Designing a nanobody against a phosphoesterase

The nanobody covers a set of strands and loops toward the C-terminal end of its target, a phosphoesterase. This surface mixes exposed backbone and hydrophobic side chains with several glutamates. Every structure and binding outcome here is computed, not measured.

Target: MLIGIMSDTHDNLPAIRKAVEFFNERNVDLVIHAGDYVAPFVARELKKLKAPLKGVFGNNDGERKGLYEALGIYDELIELEADGMKIAVTHGTNEVLVKALAHSRLYDVVVVGHTHRYEIQEVGRTVLVNPGEVCGYVTGVKSVALLDTRKREVQIINIDNGELLGAMSL

Starting nanobody: EVQLVESGGGLVQPGRSLTLSCAASGFTVSDYYMGWYRQAPGKQRELVAAINRRGPIYADSVKGRFTISRDNAKNSIYLQMNSLRPEDTALYYCARGVVSVDDSKIVWGQGTQVTVSS

Predicted starting complex, target first:
Amino acid sequence: MLIGIMSDTHDNLPAIRKAVEFFNERNVDLVIHAGDYVAPFVARELKKLKAPLKGVFGNNDGERKGLYEALGIYDELIELEADGMKIAVTHGTNEVLVKALAHSRLYDVVVVGHTHRYEIQEVGRTVLVNPGEVCGYVTGVKSVALLDTRKREVQIINIDNGELLGAMSL
Amino acid sequence: EVQLVESGGGLVQPGRSLTLSCAASGFTVSDYYMGWYRQAPGKQRELVAAINRRGPIYADSVKGRFTISRDNAKNSIYLQMNSLRPEDTALYYCARGVVSVDDSKIVWGQGTQVTVSS
Repeated sequence: MLIGIMSDTHDNLPAIRKAVEFFNERNVDLVIHAGDYVAPFVARELKKLKAPLKGVFGNNDGERKGLYEALGIYDELIELEADGMKIAVTHGTNEVLVKALAHSRLYDVVVVGHTHRYEIQEVGRTVLVNPGEVCGYVTGVKSVALLDTRKREVQIINIDNGELLGAMSL
Repeated sequence: EVQLVESGGGLVQPGRSLTLSCAASGFTVSDYYMGWYRQAPGKQRELVAAINRRGPIYADSVKGRFTISRDNAKNSIYLQMNSLRPEDTALYYCARGVVSVDDSKIVWGQGTQVTVSS
């Protein structure tokens, strides 16, 4: 399964469109959004995804009823399993929760956002993945991640030019 | 003092091979995420290949053609580059790093030039 991972889109419709086009071109099987959409109107672009979207709320997501109605987002933590890989997703507002998930030994991958800074970090057997920000407002770098659960690889990709920013074998 | 010294660059014809070397001092390469990056003129620096305890990883553009390896006895990493193409022309850097947008903790070498031309 090829999973697209995005976060911190912050109403940047042009950047969201680029991320959607990137994931559709790569034929991802699933997209995860780790929170901070922010307004429900971003669904206009996110619904253009060919793959299903799953996600969590972030700390800036105040229009939660609207996000639920438009995108089906309803939780601050979700779990999934693909090809034997156990994945947790949370925005990362609560650093204690992130540390607990990463050290629990329950997950192969924990996906976070919040900081806007892409990062792949090993925490024992768990890999903590932050795809960075789609919006680009904090770092100037617009990025997403690709997680290949069969090849057990994760990549961080610049969505403006398609270049590999970082990668790790899982 | 932490240092990374690259070597092995040069001018080669398309379809040929080169091996880049990176000798490390001041730390043990097997303890760190190590990588090869490249920067073509007018472009941003991009990851080509990396290696940690879990194994190697490659950019899609080089997968199947390039191989990263580590020699712990020589405290070095290598990049075997086969089937070289003109678009592989770049300055190649060895790095001790992290995967993060914050590059302040990345240690860079000075780079070695690879030019692929007829």

Numbering runs sequentially along each chain, without an antibody scheme. Each mutant is made from the parent, the best nanobody so far.

1. Q: In the binder's CDR3, V99 rests against target Y118, I120 and G166 and pairs its backbone with I120. Does V99L reduce the predicted hold on the target? A: Yes, greatly, so valine stays. The mutant cannot be placed on the target with confidence. Leucine is longer and less inclined to form a strand, which may disturb the pairing.

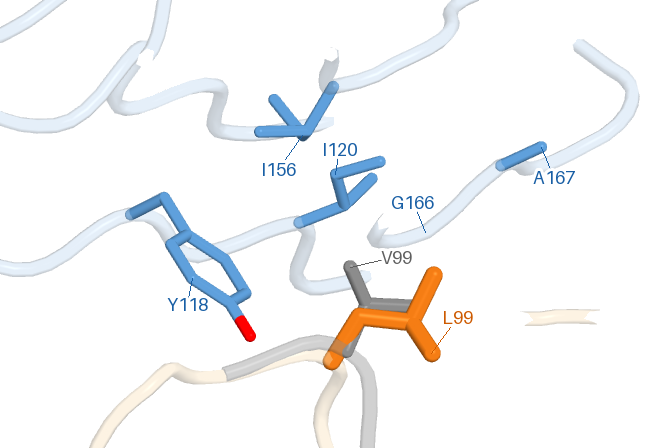
V99L is shown near target Y118, I120 and G166, with the old side chain gray, the new one orange and target residues blue. In every panel, a dashed line is a polar contact in that particular model; the text goes by what most predictions agree on, which may be fewer bonds.

2. Q: Also in CDR3, V98 has no consistent contact, while V101 lies against target R117 and Y118 and pairs backbones with Y118. Where does V98A/V101Q land relative to the parent? A: Far above it in predicted binding, and it becomes the parent. A98 grazes target I120 and Q121. Q101 keeps valine's contacts and adds hydrogen bonds to target T139 and the Y118 backbone. Binder K105 gains a salt bridge to target E119, while binder K63 loses one to target E153. Glutamine's amide plausibly suits this polar spot, but neither mutation can be credited alone.

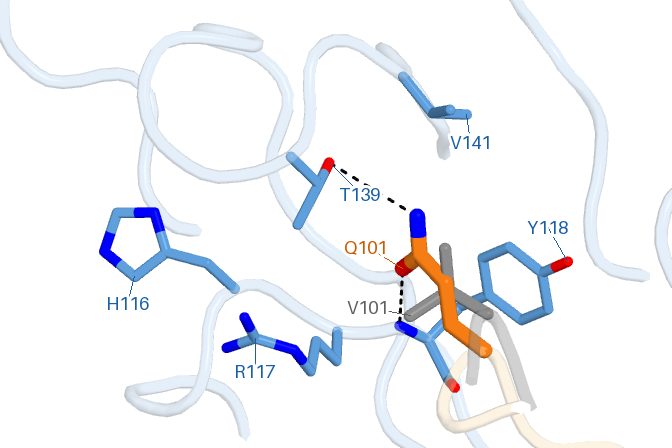
V101Q is shown with target R117, Y118 and T139.

3. Q: Binder V99 still meets target Y118, I120 and G166. Is predicted binding better after V99K, or not? A: It is far worse, and the parent stays. Again no reliable bound arrangement emerges. A long, charged side chain probably fits poorly among these largely nonpolar neighbours.

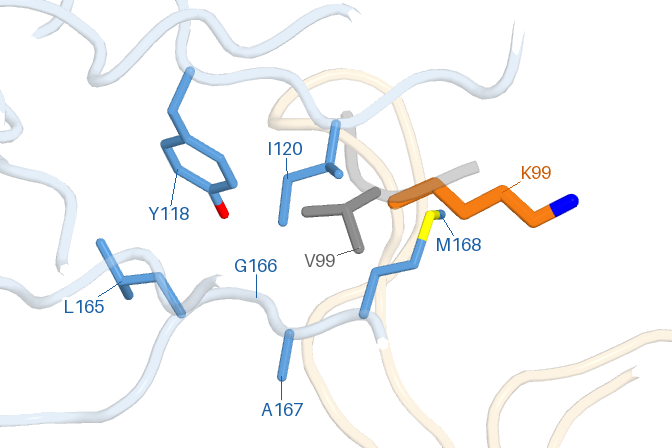
V99K is shown with target Y118, I120 and G166.

4. Q: G55, in CDR2, only brushes target S169. Does G55N weaken the modelled hold? A: Yes, so glycine remains. N55 makes a backbone hydrogen bond to S169, but binder P56 loses its own. That trade does not clearly explain the decline.

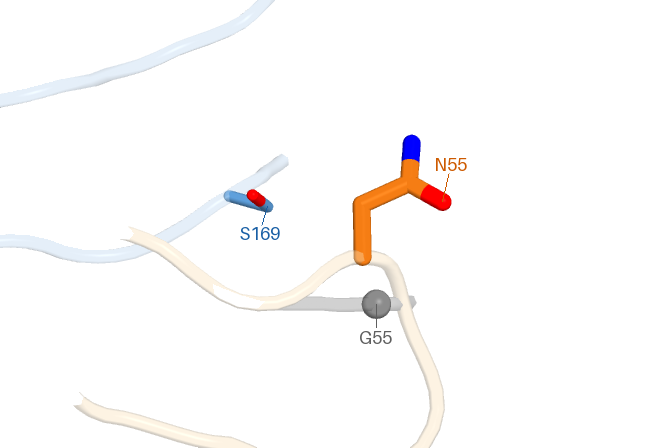
G55N is shown beside target S169.

5. Q: Y32, in CDR1, makes no lasting contact with the target. Where does Y32K stand against the parent? A: Above it in the prediction, and it is carried forward. Lysine makes no lasting contact either, so the contacts leave this gain unexplained.

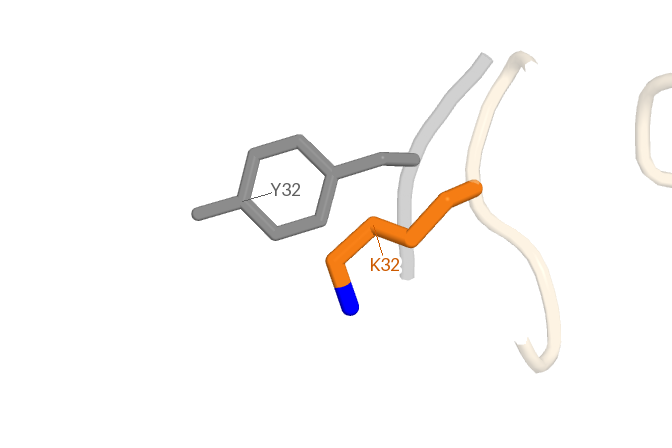
Y32K is shown with no target residue near enough to draw.

6. Q: A98, in CDR3, just grazes target I120. Does A98W improve computed binding, or not? A: It is about unchanged, and alanine stays. Tryptophan lies against target Q121, E122 and M168, and binder N52 gains a hydrogen bond to E122. There seems to be room for a large ring, but little reward for filling it.

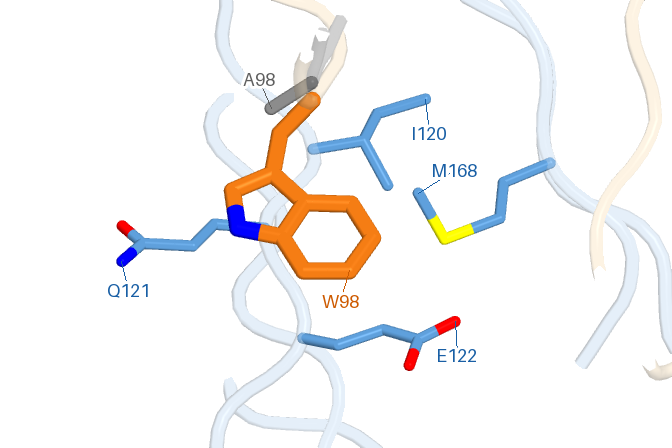
A98W is shown with target I120, Q121, E122 and M168.

7. Q: R54, in CDR2, forms a salt bridge with target E122 and leans on S169 and L170. Does R54N loosen the predicted hold? A: No, it is much the same, and the parent is kept. Asparagine retains the packing and hydrogen-bonds to the S169 backbone. Either this offsets the lost salt bridge, or the bridge is worth little.

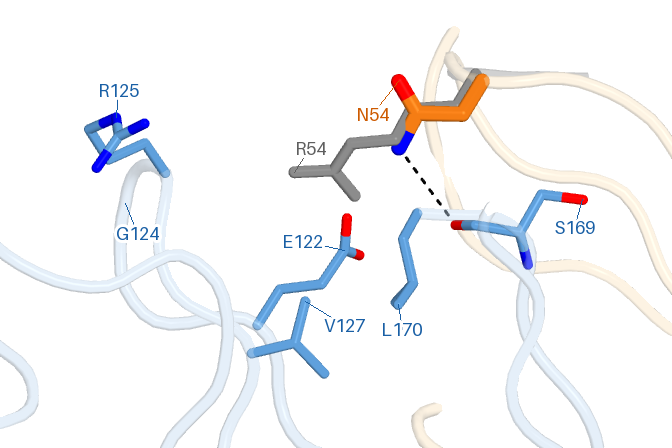
R54N is shown with target E122, S169 and L170.

8. Q: Binder V99 sits against target Y118, I120 and G166. Where does V99M fall relative to the parent? A: Below it in predicted binding, so it is dropped. Methionine keeps the backbone pairing and touches target I120, G166 and A167, but loses Y118. New contacts from binder N52 to target E122 and binder S100 to target E119 do not compensate. Being flexible and uncharged, methionine may adapt better than leucine or lysine, yet the site appears to prefer compact, beta-branched valine.

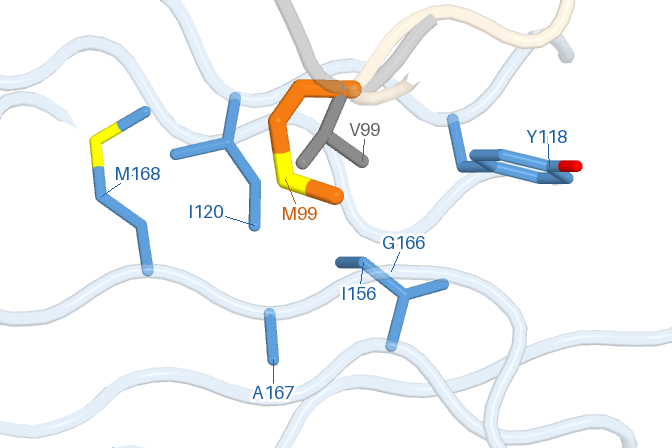
V99M is shown with target Y118, I120, G166 and A167.

9. Q: N52, in CDR2, hydrogen-bonds to the backbone of target S169. Is modelled binding better after N52Y, or not? A: About the same, so asparagine stays. Tyrosine lies against target E122 and hydrogen-bonds to it. Binder R54 trades its E122 salt bridge for a bond to the target L170 backbone. Binder I57 and V99 gain packing, while binder P56 loses its bond to S169. These exchanges may simply cancel.

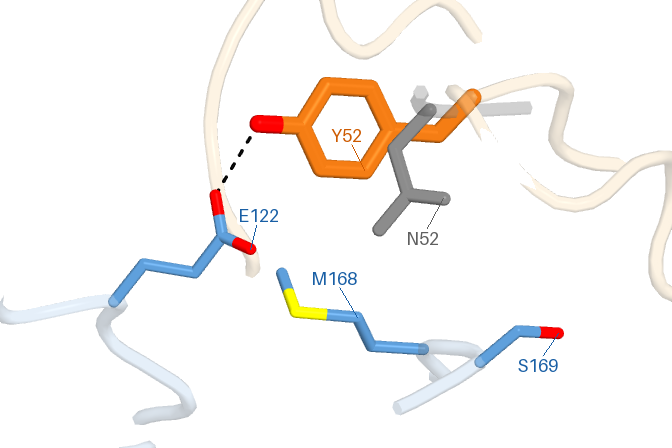
N52Y is shown with target E122, M168 and S169.

10. Q: K105, in CDR3, forms a salt bridge with target E119. Does K105V reduce the expected hold? A: No, it is essentially unaffected, and the parent stands. Valine finds no stable partner. The bridge probably adds little, as is common when water competes for both charges.

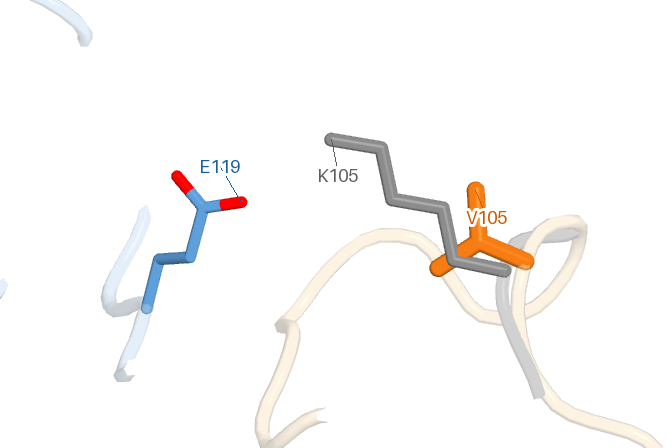
K105V is shown beside target E119.

11. Q: Y33, in CDR1, touches target M168 and hydrogen-bonds to the A167 backbone. Where does Y33N land against the parent? A: Above it in computed binding, making it the new parent. Asparagine keeps the M168 contact without the hydrogen bond. Binder V99 now reaches A167, the backbone bond to target S169 passes from binder P56 to G55, and binder K63 no longer sits near the like-charged target K151. A smaller side chain may let the surrounding loops settle better.

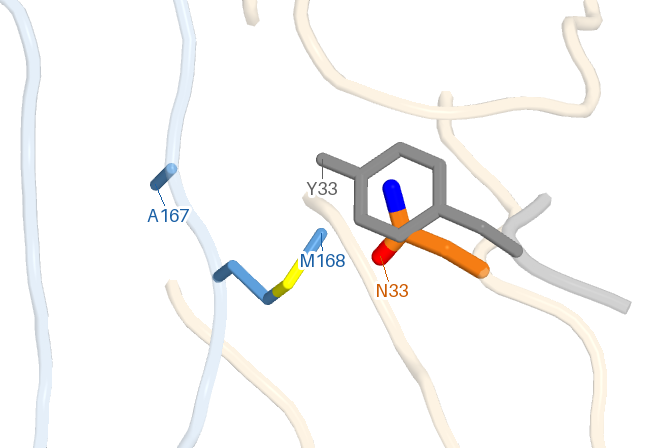
Y33N is shown with target A167 and M168.

12. Q: A59, in CDR2, nestles against target L164. Is predicted binding better with A59I, or not? A: It is much worse, and alanine is retained. Isoleucine hardly meets L164. In the binder's framework, K43 loses a salt bridge to target E163, E46 loses packing there, and Q44 loses a hydrogen bond to target N158, although binder N52 gains one to target E122. The extra bulk likely pushes the framework away.

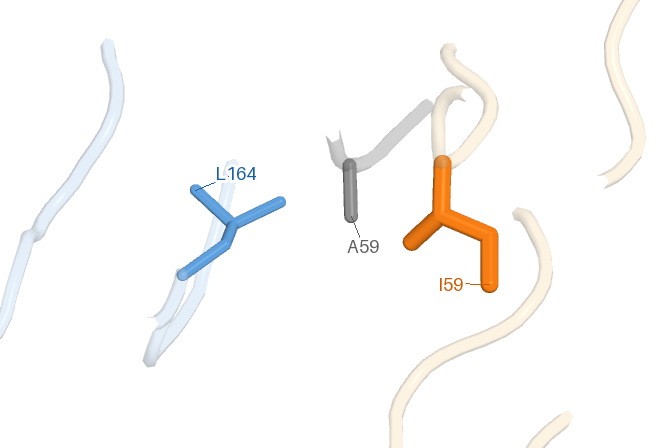
A59I is shown beside target L164.

13. Q: Binder G55 now makes a backbone hydrogen bond to target S169. Does G55E weaken the computed hold? A: No, it is about level, and glycine stays. Glutamate preserves the bond, presumably because it needs no particular side chain. The earlier asparagine result is therefore unlikely to mean that only glycine fits.

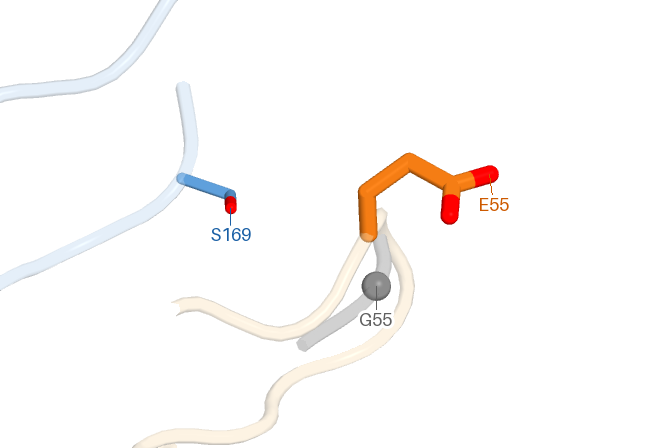
G55E is shown beside target S169.

14. Q: Binder N33 touches target M168, while binder Q101 engages target R117, Y118 and T139. Where does N33Y/Q101N sit relative to the parent? A: Below it in the prediction, so neither mutation is kept. Y33 regains its bond to target A167, while binder V99 loses A167 and binder G55 loses its bond to target S169. N101 keeps the Y118 bonds and adds a backbone bond to R117, but no longer reaches T139. Restoring tyrosine undoes an earlier gain and probably contributes; the shorter amide's share cannot be separated.

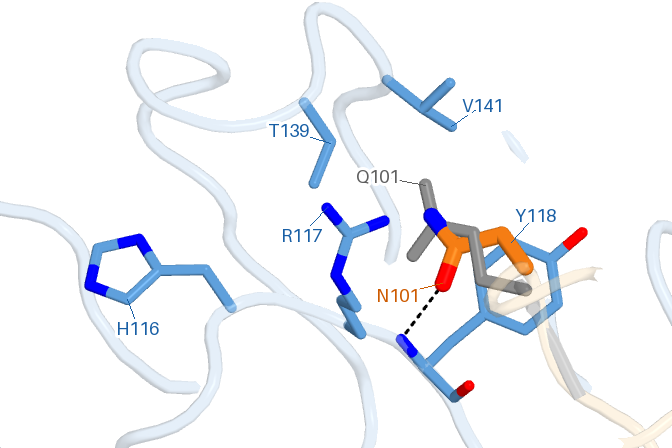
Q101N is shown with target R117, Y118 and T139.

15. Q: P56, in CDR2, only skims target E153 and S169. Is predicted binding better after P56I, or not? A: Better, yes, and the mutation is kept. Isoleucine touches the same residues just as lightly. Binder N33 gains a hydrogen bond to target E122, and binder G55 loses its bond to S169. Removing proline's rigid ring may let the loop adjust, but the direct contacts offer no explanation.

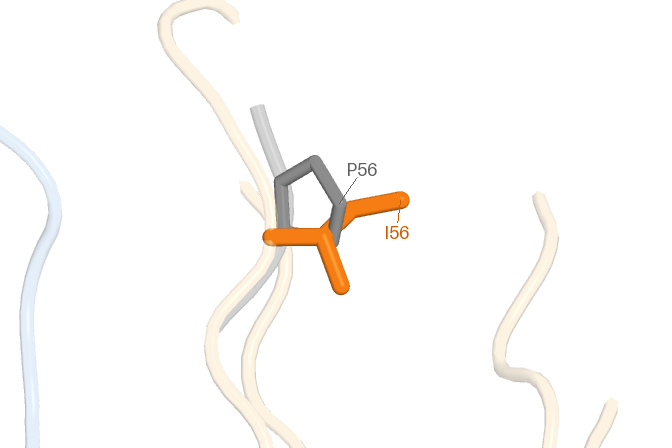
P56I is shown with no target residue near enough to draw.

The best design carries Y32K/Y33N/P56I/V98A/V101Q. It is predicted to bind far better than the starting nanobody, and its interface is modelled with confidence.

Final nanobody: EVQLVESGGGLVQPGRSLTLSCAASGFTVSDKNMGWYRQAPGKQRELVAAINRRGIIYADSVKGRFTISRDNAKNSIYLQMNSLRPEDTALYYCARGAVSQDDSKIVWGQGTQVTVSS

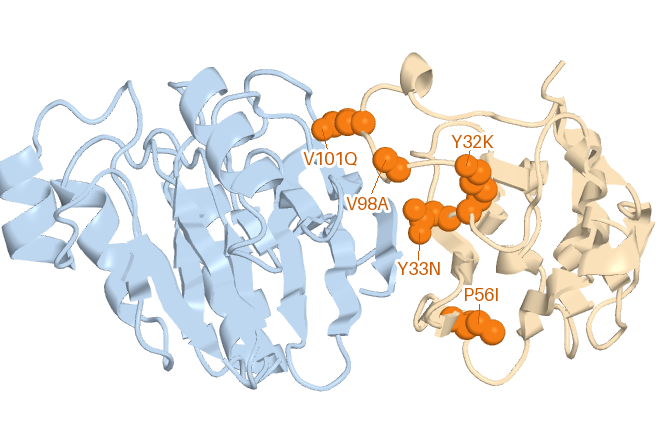
The final complex is shown with the target pale blue, the binder pale orange and the side chains that differ from the start as orange spheres.

What, then, does this target want from a binder? The predictions favor a CDR3 that pairs its backbone with target Y118 and I120, using a compact valine at binder position 99. They also favor glutamine at 101, long enough to reach target T139, together with alanine at 98. A second anchor forms around target L164, where binder L47 pairs backbones and a small alanine at 59 fits closely. Asparagine is preferred to tyrosine at binder position 33, beside target M168. Lysine at 32 and isoleucine at 56 help for less evident reasons.

The predictions argue against longer or charged side chains at binder position 99, added bulk at 59 and asparagine at 55. They show little response to aromatic rings at 52 or 98, or to losing the salt bridge from 54 or 105. On this surface, they favor preserving the backbone pairing and close fit over simply adding contacts.